# Mutations in an antibody Fv designed against an ATP-cone domain

The target was the ATP-cone domain of 2-phosphoglycerate kinase from Methanococcus maripaludis. Its site was a largely helical surface mixing hydrophobic and charged side chains. All structures and outcomes were computed, so each change in binding was a prediction rather than a measurement.

Target sequence: SRILVTDKEYDMPFSKGLLARSLSAAGMKPSESYTLAREIERDLNEQNVLKISKDELRRRVYYTLINRDYEGIGEKYLLWRRVLKKHS

Starting Fv: VH: QVQLVQSGAEVKKPGSSVKVSCKASGGTFSNYKIHWVRQAPGQGLEWMGIINPKNGKTYYNQRFKGRVTITADESTSTAYMELSSLRSEDTAVYYCAREDYDFRTGYLIYVWGQGTLVTVSS VL: DIVMTQTPLSLSVTPGQPASISCRSSQSLSELLTNFLFHWYLQKPGQSPQLLIYEASKRASGVPDRFSGSGSGTDFTLKISRVEAEDVGVYYCMQASPRSATFGQGTKLEIK

H: and L: mark the binder's heavy and light chains, and target residues have no prefix. Numbering is sequential along each chain. Initially, CDR-H2 faced Asp69 and Glu71, CDR-H3 and CDR-L2 met Arg59 and Tyr63, and CDR-L1 and CDR-L3 covered Tyr62, Ile66, Glu75 and Leu78.

## 1. Tyrosine at H:57

The first variant had tyrosine in place of H:Lys57, a CDR-H2 residue salt-bridged to Glu71. It scored below the starting design and could not be placed reliably on the target. Neutral tyrosine probably failed to replace the attraction between lysine and glutamate.

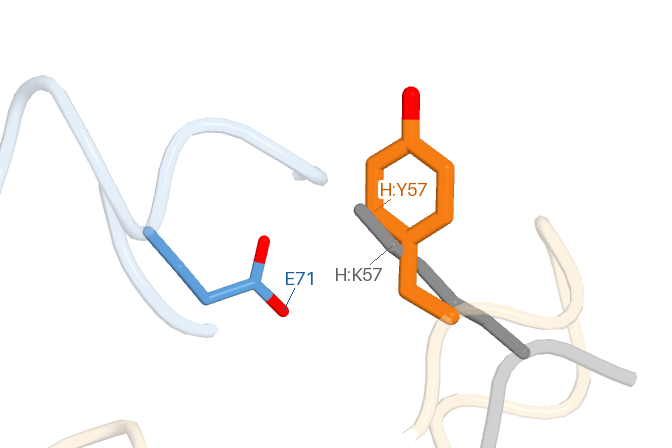
H:Lys57 (gray) and the tyrosine replacing it (orange) are shown with target Glu71 (blue). Dashes in these pictures mark polar contacts in a single prediction; the text goes by what most predictions agree on, which may be fewer bonds.

## 2. Histidine at L:99

Histidine was put in place of L:Arg99, which formed a salt bridge from CDR-L3 to Glu75. The variant scored far below the starting design, and its binding mode was uncertain. Shorter and mostly uncharged, histidine presumably broke a pairing on which this design depended.

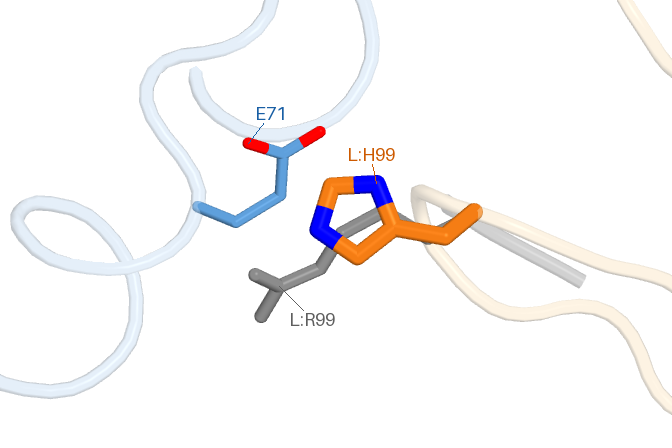
Histidine in place of L:Arg99 is shown with Glu71, the old binder overlaid on the new pose.

## 3. Phenylalanine at H:101

H:Tyr101 in CDR-H3 lay against Tyr63. With phenylalanine in its place, the variant scored level with the starting design and was not kept. The new ring met Tyr63 and Arg60, suggesting that the hydroxyl was dispensable here.

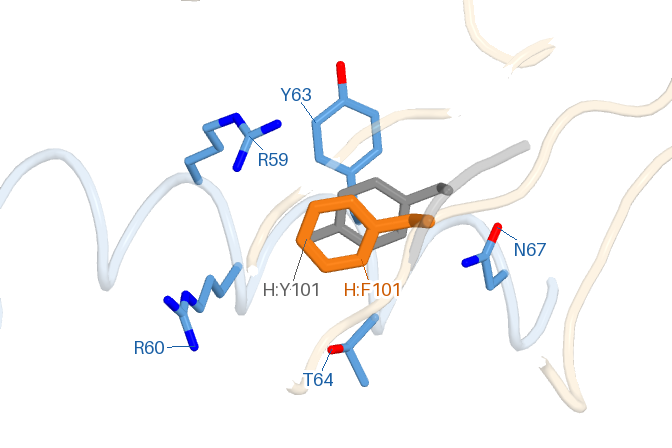
Phenylalanine in place of H:Tyr101 is shown with Arg59, Arg60, Tyr63, Thr64 and Asn67.

## 4. Isoleucine at H:104

Isoleucine was tried in place of H:Arg104 in CDR-H3, which had a salt bridge to Glu46, packing against Gln47, and backbone hydrogen bonds with Gln47 and Arg60. The variant scored about the same as the starting design and was set aside. Isoleucine only grazed Gln47, but neighboring H:Phe103 settled against Asp43 and Gln47, perhaps offsetting the loss.

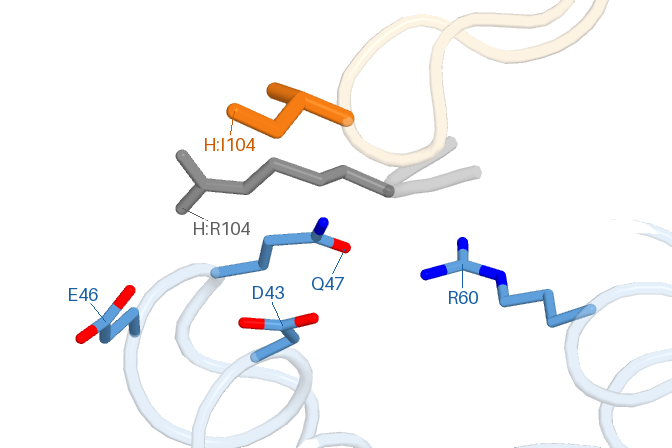
Isoleucine in place of H:Arg104 is shown with Asp43, Glu46, Gln47 and Arg60.

## 5. Alanine at H:101

Alanine in place of H:Tyr101 removed the ring that rested on Tyr63. This variant scored below the starting design and gave no dependable complex. Since phenylalanine had been tolerated, the ring's packing surface was probably what mattered.

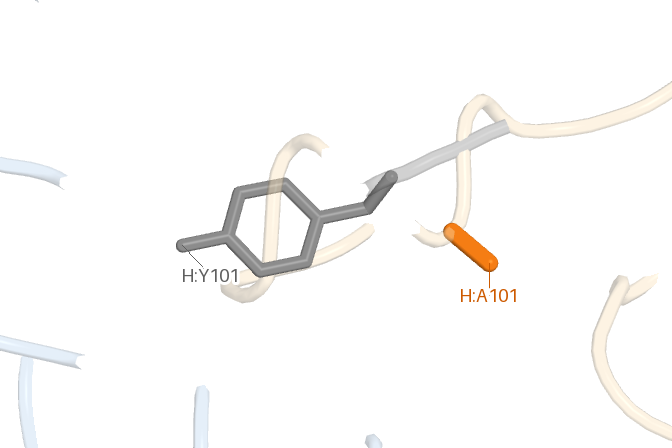
Alanine in place of H:Tyr101 is shown with the old binder overlaid on the new pose.

## 6. Asparagine at H:59

Asparagine went in place of H:Tyr59, a CDR-H2 residue in marginal contact with Glu71. The result scored below the starting design, with no clear placement on the target. So faint a contact hardly explained the drop, although the ring may have supported its loop.

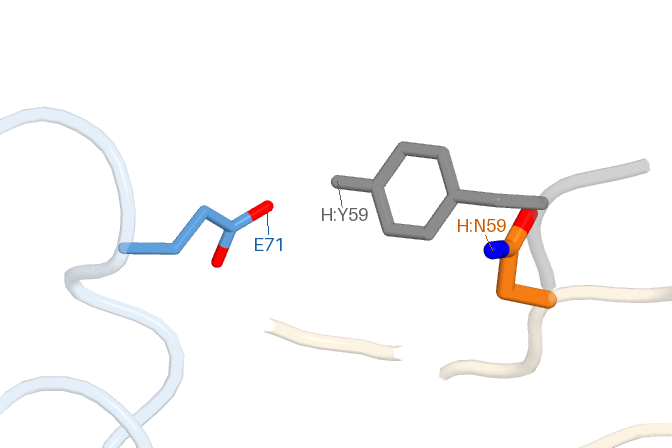
Asparagine in place of H:Tyr59 is shown with Glu71.

## 7. Isoleucine at L:37

Isoleucine was tested in place of L:Leu37, which brushed Tyr62 from CDR-L1. The variant scored on a par with the starting design and was not adopted. Isoleucine sat more firmly against Tyr62, while H:Arg104 lost its backbone hydrogen bond with Gln47. Either aliphatic side chain seemed to suit this aromatic neighbor.

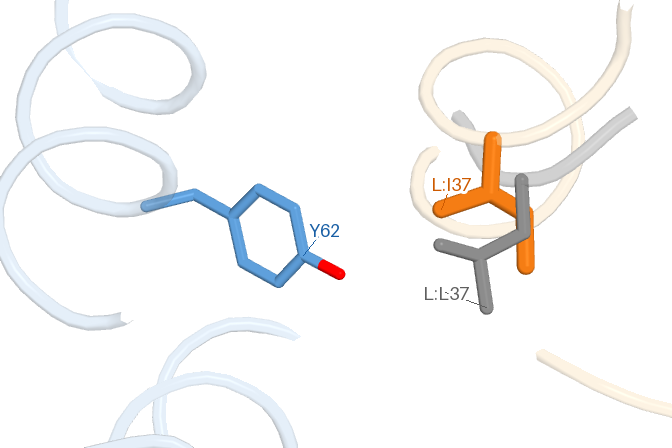
Isoleucine in place of L:Leu37 is shown with Tyr62.

## 8. Threonine at L:30

L:Ser30 in CDR-L1 rested against Leu79. Threonine in its place scored level with the starting design, so serine stayed. Threonine lay against Arg82, and L:Leu29 reached Leu78, but L:Glu55 lost its hydrogen bond to Tyr63. The gains and losses apparently balanced.

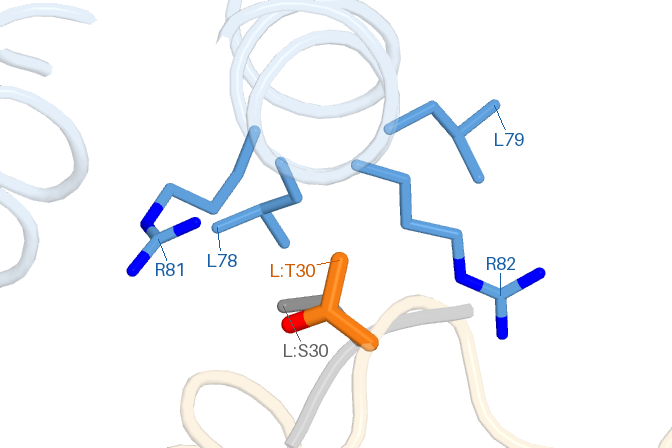
Threonine in place of L:Ser30 is shown with Leu78, Leu79, Arg81 and Arg82, the old binder overlaid on the new pose.

## 9. Leucine at L:30

Leucine in place of L:Ser30 enlarged the side chain next to Leu79. The variant scored below the starting design, and its position on the target was unresolved. The loops, as arranged in this design, may have been unable to accommodate the bulk.

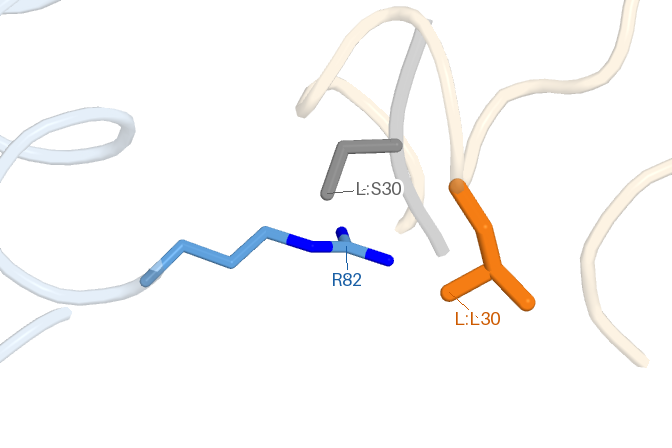
Leucine in place of L:Ser30 is shown with Arg82, the old binder overlaid on the new pose.

## 10. Tyrosine at H:54

Tyrosine was put in place of H:Lys54, a CDR-H2 residue without a persistent target contact. It scored below the starting design and yielded no trustworthy pose. No direct contact explained this, though positive charge may have helped a loop facing Asp69 and Glu71.

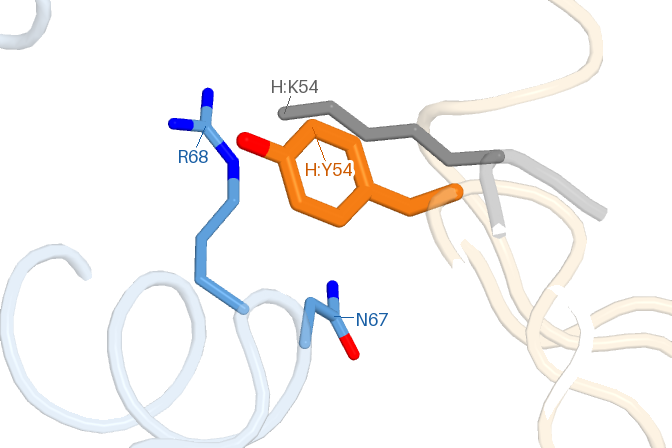
Tyrosine in place of H:Lys54 is shown with Asn67 and Arg68, the old binder overlaid on the new pose.

## 11. Serine at L:34

Serine in place of L:Thr34 removed a methyl group from a CDR-L1 residue with no regular target contact. The variant scored above the starting design and became the best design so far.

Serine made no lasting contact either. Elsewhere, H:Tyr101 met Arg59, H:Phe103 met Arg60 and L:Leu32 met Arg58, while backbone hydrogen bonds with Gln47 and Tyr63 were lost. The benefit was probably indirect, arising from how the loop settled.

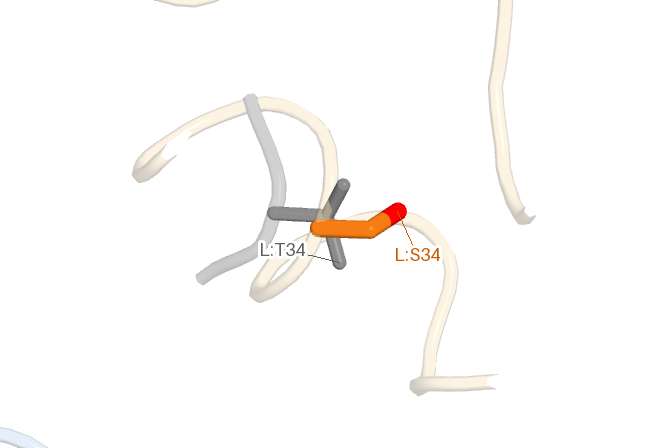
Serine is shown in place of L:Thr34.

## 12. Isoleucine at H:107

With L:Ser34 carried forward, isoleucine went in place of H:Tyr107, a CDR-H3 residue lacking stable target contacts. The variant scored level with the best design so far and was not kept. Isoleucine also found no steady partner, and H:Phe103 traded Arg60 for Tyr63 and Thr64, apparently without net benefit.

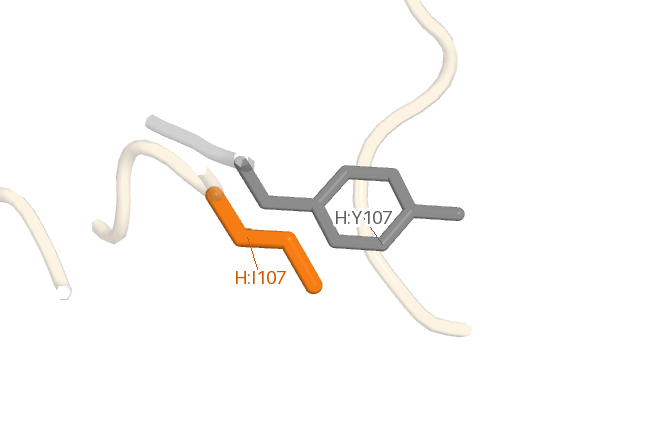
Isoleucine is shown in place of H:Tyr107.

## 13. Leucine at L:30 alongside L:Ser34

Leucine was again tried in place of L:Ser30, which now only skimmed Leu79. It scored below the best design so far. The new residue made a backbone hydrogen bond with Arg82, but the packing on Arg58, Arg59 and Arg60 gained in variant 11 disappeared. Fitting leucine into this design seemed to shift the binder at a cost elsewhere.

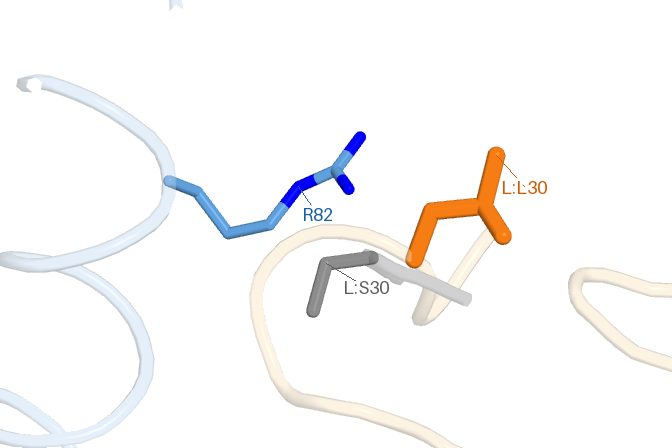
Leucine in place of L:Ser30 is shown with Arg82, the old binder overlaid on the new pose.

## 14. Arginine at H:55

H:Asn55 in CDR-H2 was hydrogen-bonded to Asp69. With arginine in its place, the variant scored below the best design so far. Arginine lay against Arg68 and Asp69 and bonded to the Asn67 backbone, while hydrogen bonds from H:Asn52 to Asp69 and H:Lys33 to the Ile66 backbone were lost. Despite its complementary charge, the long side chain probably disturbed a closely fitted polar network.

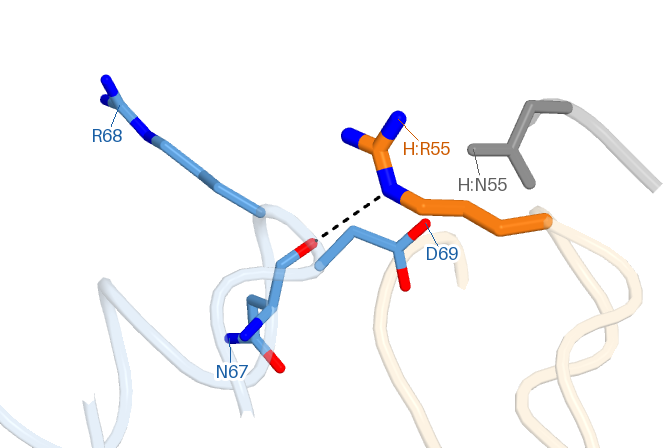
Arginine in place of H:Asn55 is shown with Asn67, Arg68 and Asp69.

## 15. Serine at L:98

Serine was put in place of L:Pro98, which sat against Ile66 and Glu71 from CDR-L3. The variant scored far below the best design so far, and no reliable complex emerged. Proline likely supplied both a nonpolar surface and a backbone restraint that serine lacked.

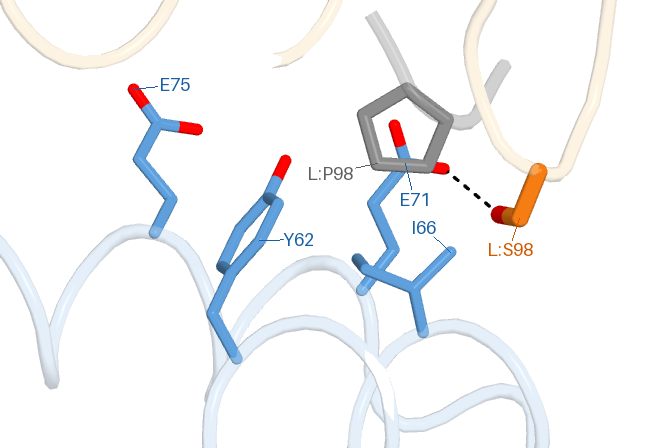
Serine in place of L:Pro98 is shown with Tyr62, Ile66, Glu71 and Glu75.

## 16. Serine at L:101

Serine in place of L:Ala101 added a hydroxyl to a CDR-L3 residue with no consistent target contact. This variant scored below the best design so far. Serine likewise had no steady partner. CDR-H2 gained contacts, but H:Phe103 left Arg60 and L:Phe36 left Tyr62, suggesting an indirect cost in aromatic packing.

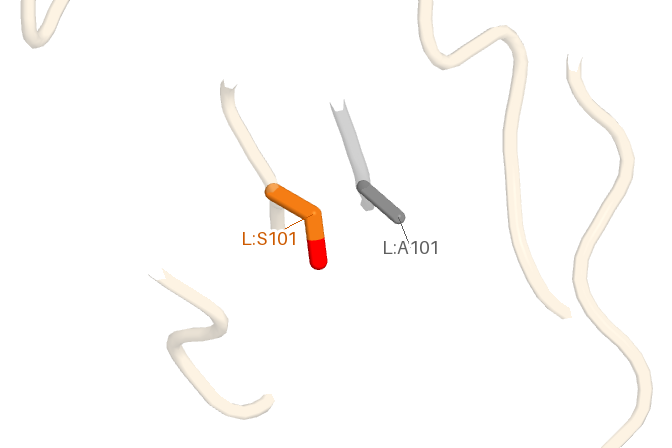
Serine is shown in place of L:Ala101.

## 17. Mutations at H:107, L:30, L:97 and L:101

This variant combined isoleucine in place of H:Tyr107, leucine in place of L:Ser30, proline in place of L:Ser97 (CDR-L3) and leucine in place of L:Ala101. L:Ser30 had lightly touched Leu79 and L:Ser97 had grazed Glu75, while the others had no steady contact. The variant scored far above the best design so far, and all four mutations were carried forward.

H:Ile107 now pressed against Tyr63 and Ile66, and L:Leu30 against Leu79 and Arg82. Neither L:Pro97 nor L:Leu101 held a target contact. H:Tyr101 moved from Arg59 to Thr64 and Asn67, and H:Phe103 reached Ile40.

Alone, H:Ile107 had been neutral and L:Leu30 unfavorable. The CDR-L3 mutations may have adjusted the loops so that both could cover hydrophobic surface, but no single mutation could be credited.

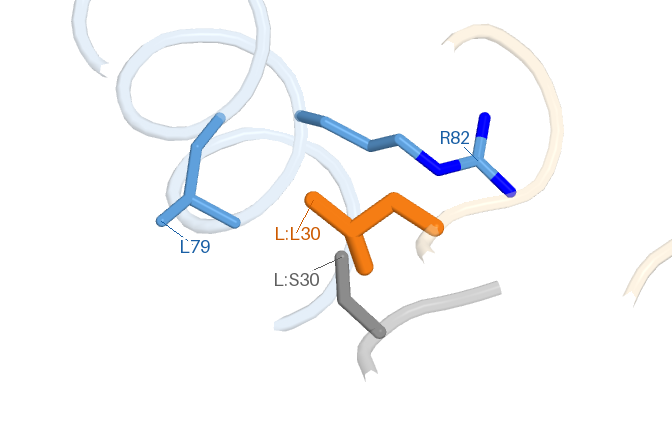
Leucine in place of L:Ser30 is shown with Leu79 and Arg82.

## 18. Valine at L:56

Valine went in place of L:Ala56, a CDR-L2 residue without a sustained target contact. The variant scored above the best design so far and replaced it. Valine did not engage the target either, but H:Tyr59 gained packing and a hydrogen bond with Glu71. A small shift of the whole Fv might have linked these distant positions.

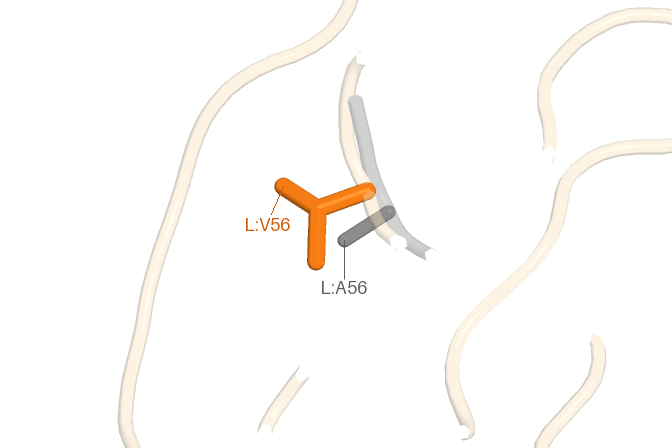
Valine is shown in place of L:Ala56.

## 19. Histidine at L:99 alongside the accumulated mutations

Histidine was again put in place of L:Arg99, which now lay against Glu71 with no salt bridge to Glu75. The variant scored level with the best design so far, and arginine was retained. Histidine rested on Ile66 and Asp69, while H:Lys33 lost its salt bridge to Glu71 and gained a hydrogen bond to the Asn67 backbone. The contrast with variant 2 suggested that arginine mattered chiefly when its charge was paired.

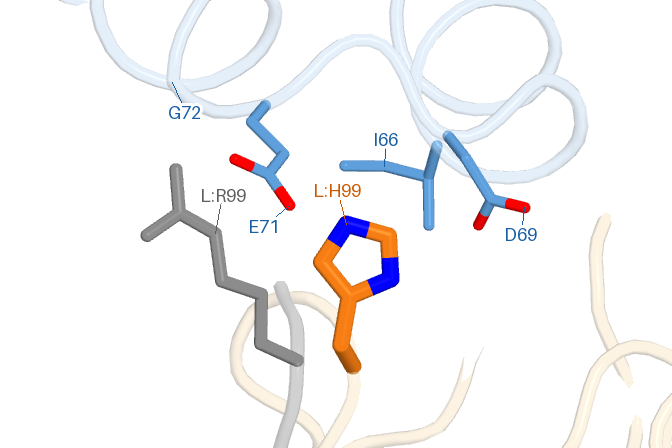
Histidine in place of L:Arg99 is shown with Ile66, Asp69, Glu71 and Gly72.

## The best design and what the target favored

Variant 18 was the best overall and scored far above the starting design, with a confidently predicted interface. It carried H:Ile107, L:Leu30, L:Ser34, L:Val56, L:Pro97 and L:Leu101.

Final Fv: VH: QVQLVQSGAEVKKPGSSVKVSCKASGGTFSNYKIHWVRQAPGQGLEWMGIINPKNGKTYYNQRFKGRVTITADESTSTAYMELSSLRSEDTAVYYCAREDYDFRTGILIYVWGQGTLVTVSS VL: DIVMTQTPLSLSVTPGQPASISCRSSQSLLELLSNFLFHWYLQKPGQSPQLLIYEVSKRASGVPDRFSGSGSGTDFTLKISRVEAEDVGVYYCMQAPPRSLTFGQGTKLEIK

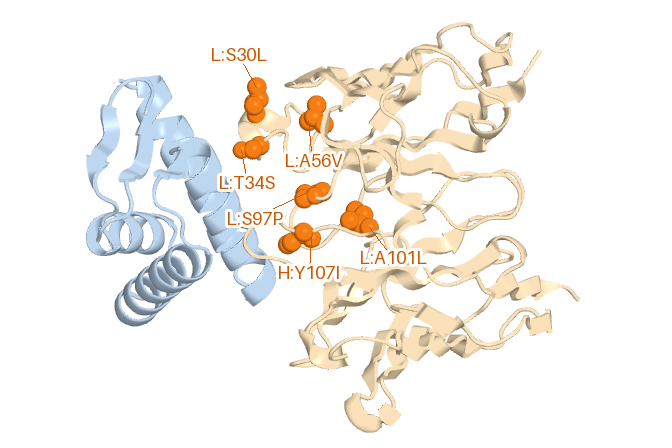
The final complex is shown with the target pale blue, the binder pale orange and the side chains that differ from the start as orange spheres.

The predictions favored a hydrophobic center over Tyr62, Tyr63, Ile66 and Leu78, built from aromatic rings at H:101 and L:36, aliphatic side chains at H:107, L:33 and L:37, and proline at L:98. H:Phe103 extended this surface to Ile40 and Leu44, and L:Leu30 extended it to Arg82.

Around that center, they favored matched polar groups. Acidic Asp69 and Glu71 were met by lysines at H:33 and H:57, short hydrogen-bonding asparagines at H:52 and H:55, and tyrosine at H:59, while L:Glu55 paired with Arg59. Serine at L:34 and valine at L:56 improved predicted binding without steady contacts of their own.

The predictions disfavored removing the rings at H:59, H:101 or L:98, exchanging the CDR-H2 lysines for tyrosine, and placing arginine at H:55 or serine at L:101. Other preferences depended on context: arginine at L:99 was favored over histidine while it paired with Glu75, and leucine at L:30 was disfavored except alongside the mutations in CDR-H3 and CDR-L3.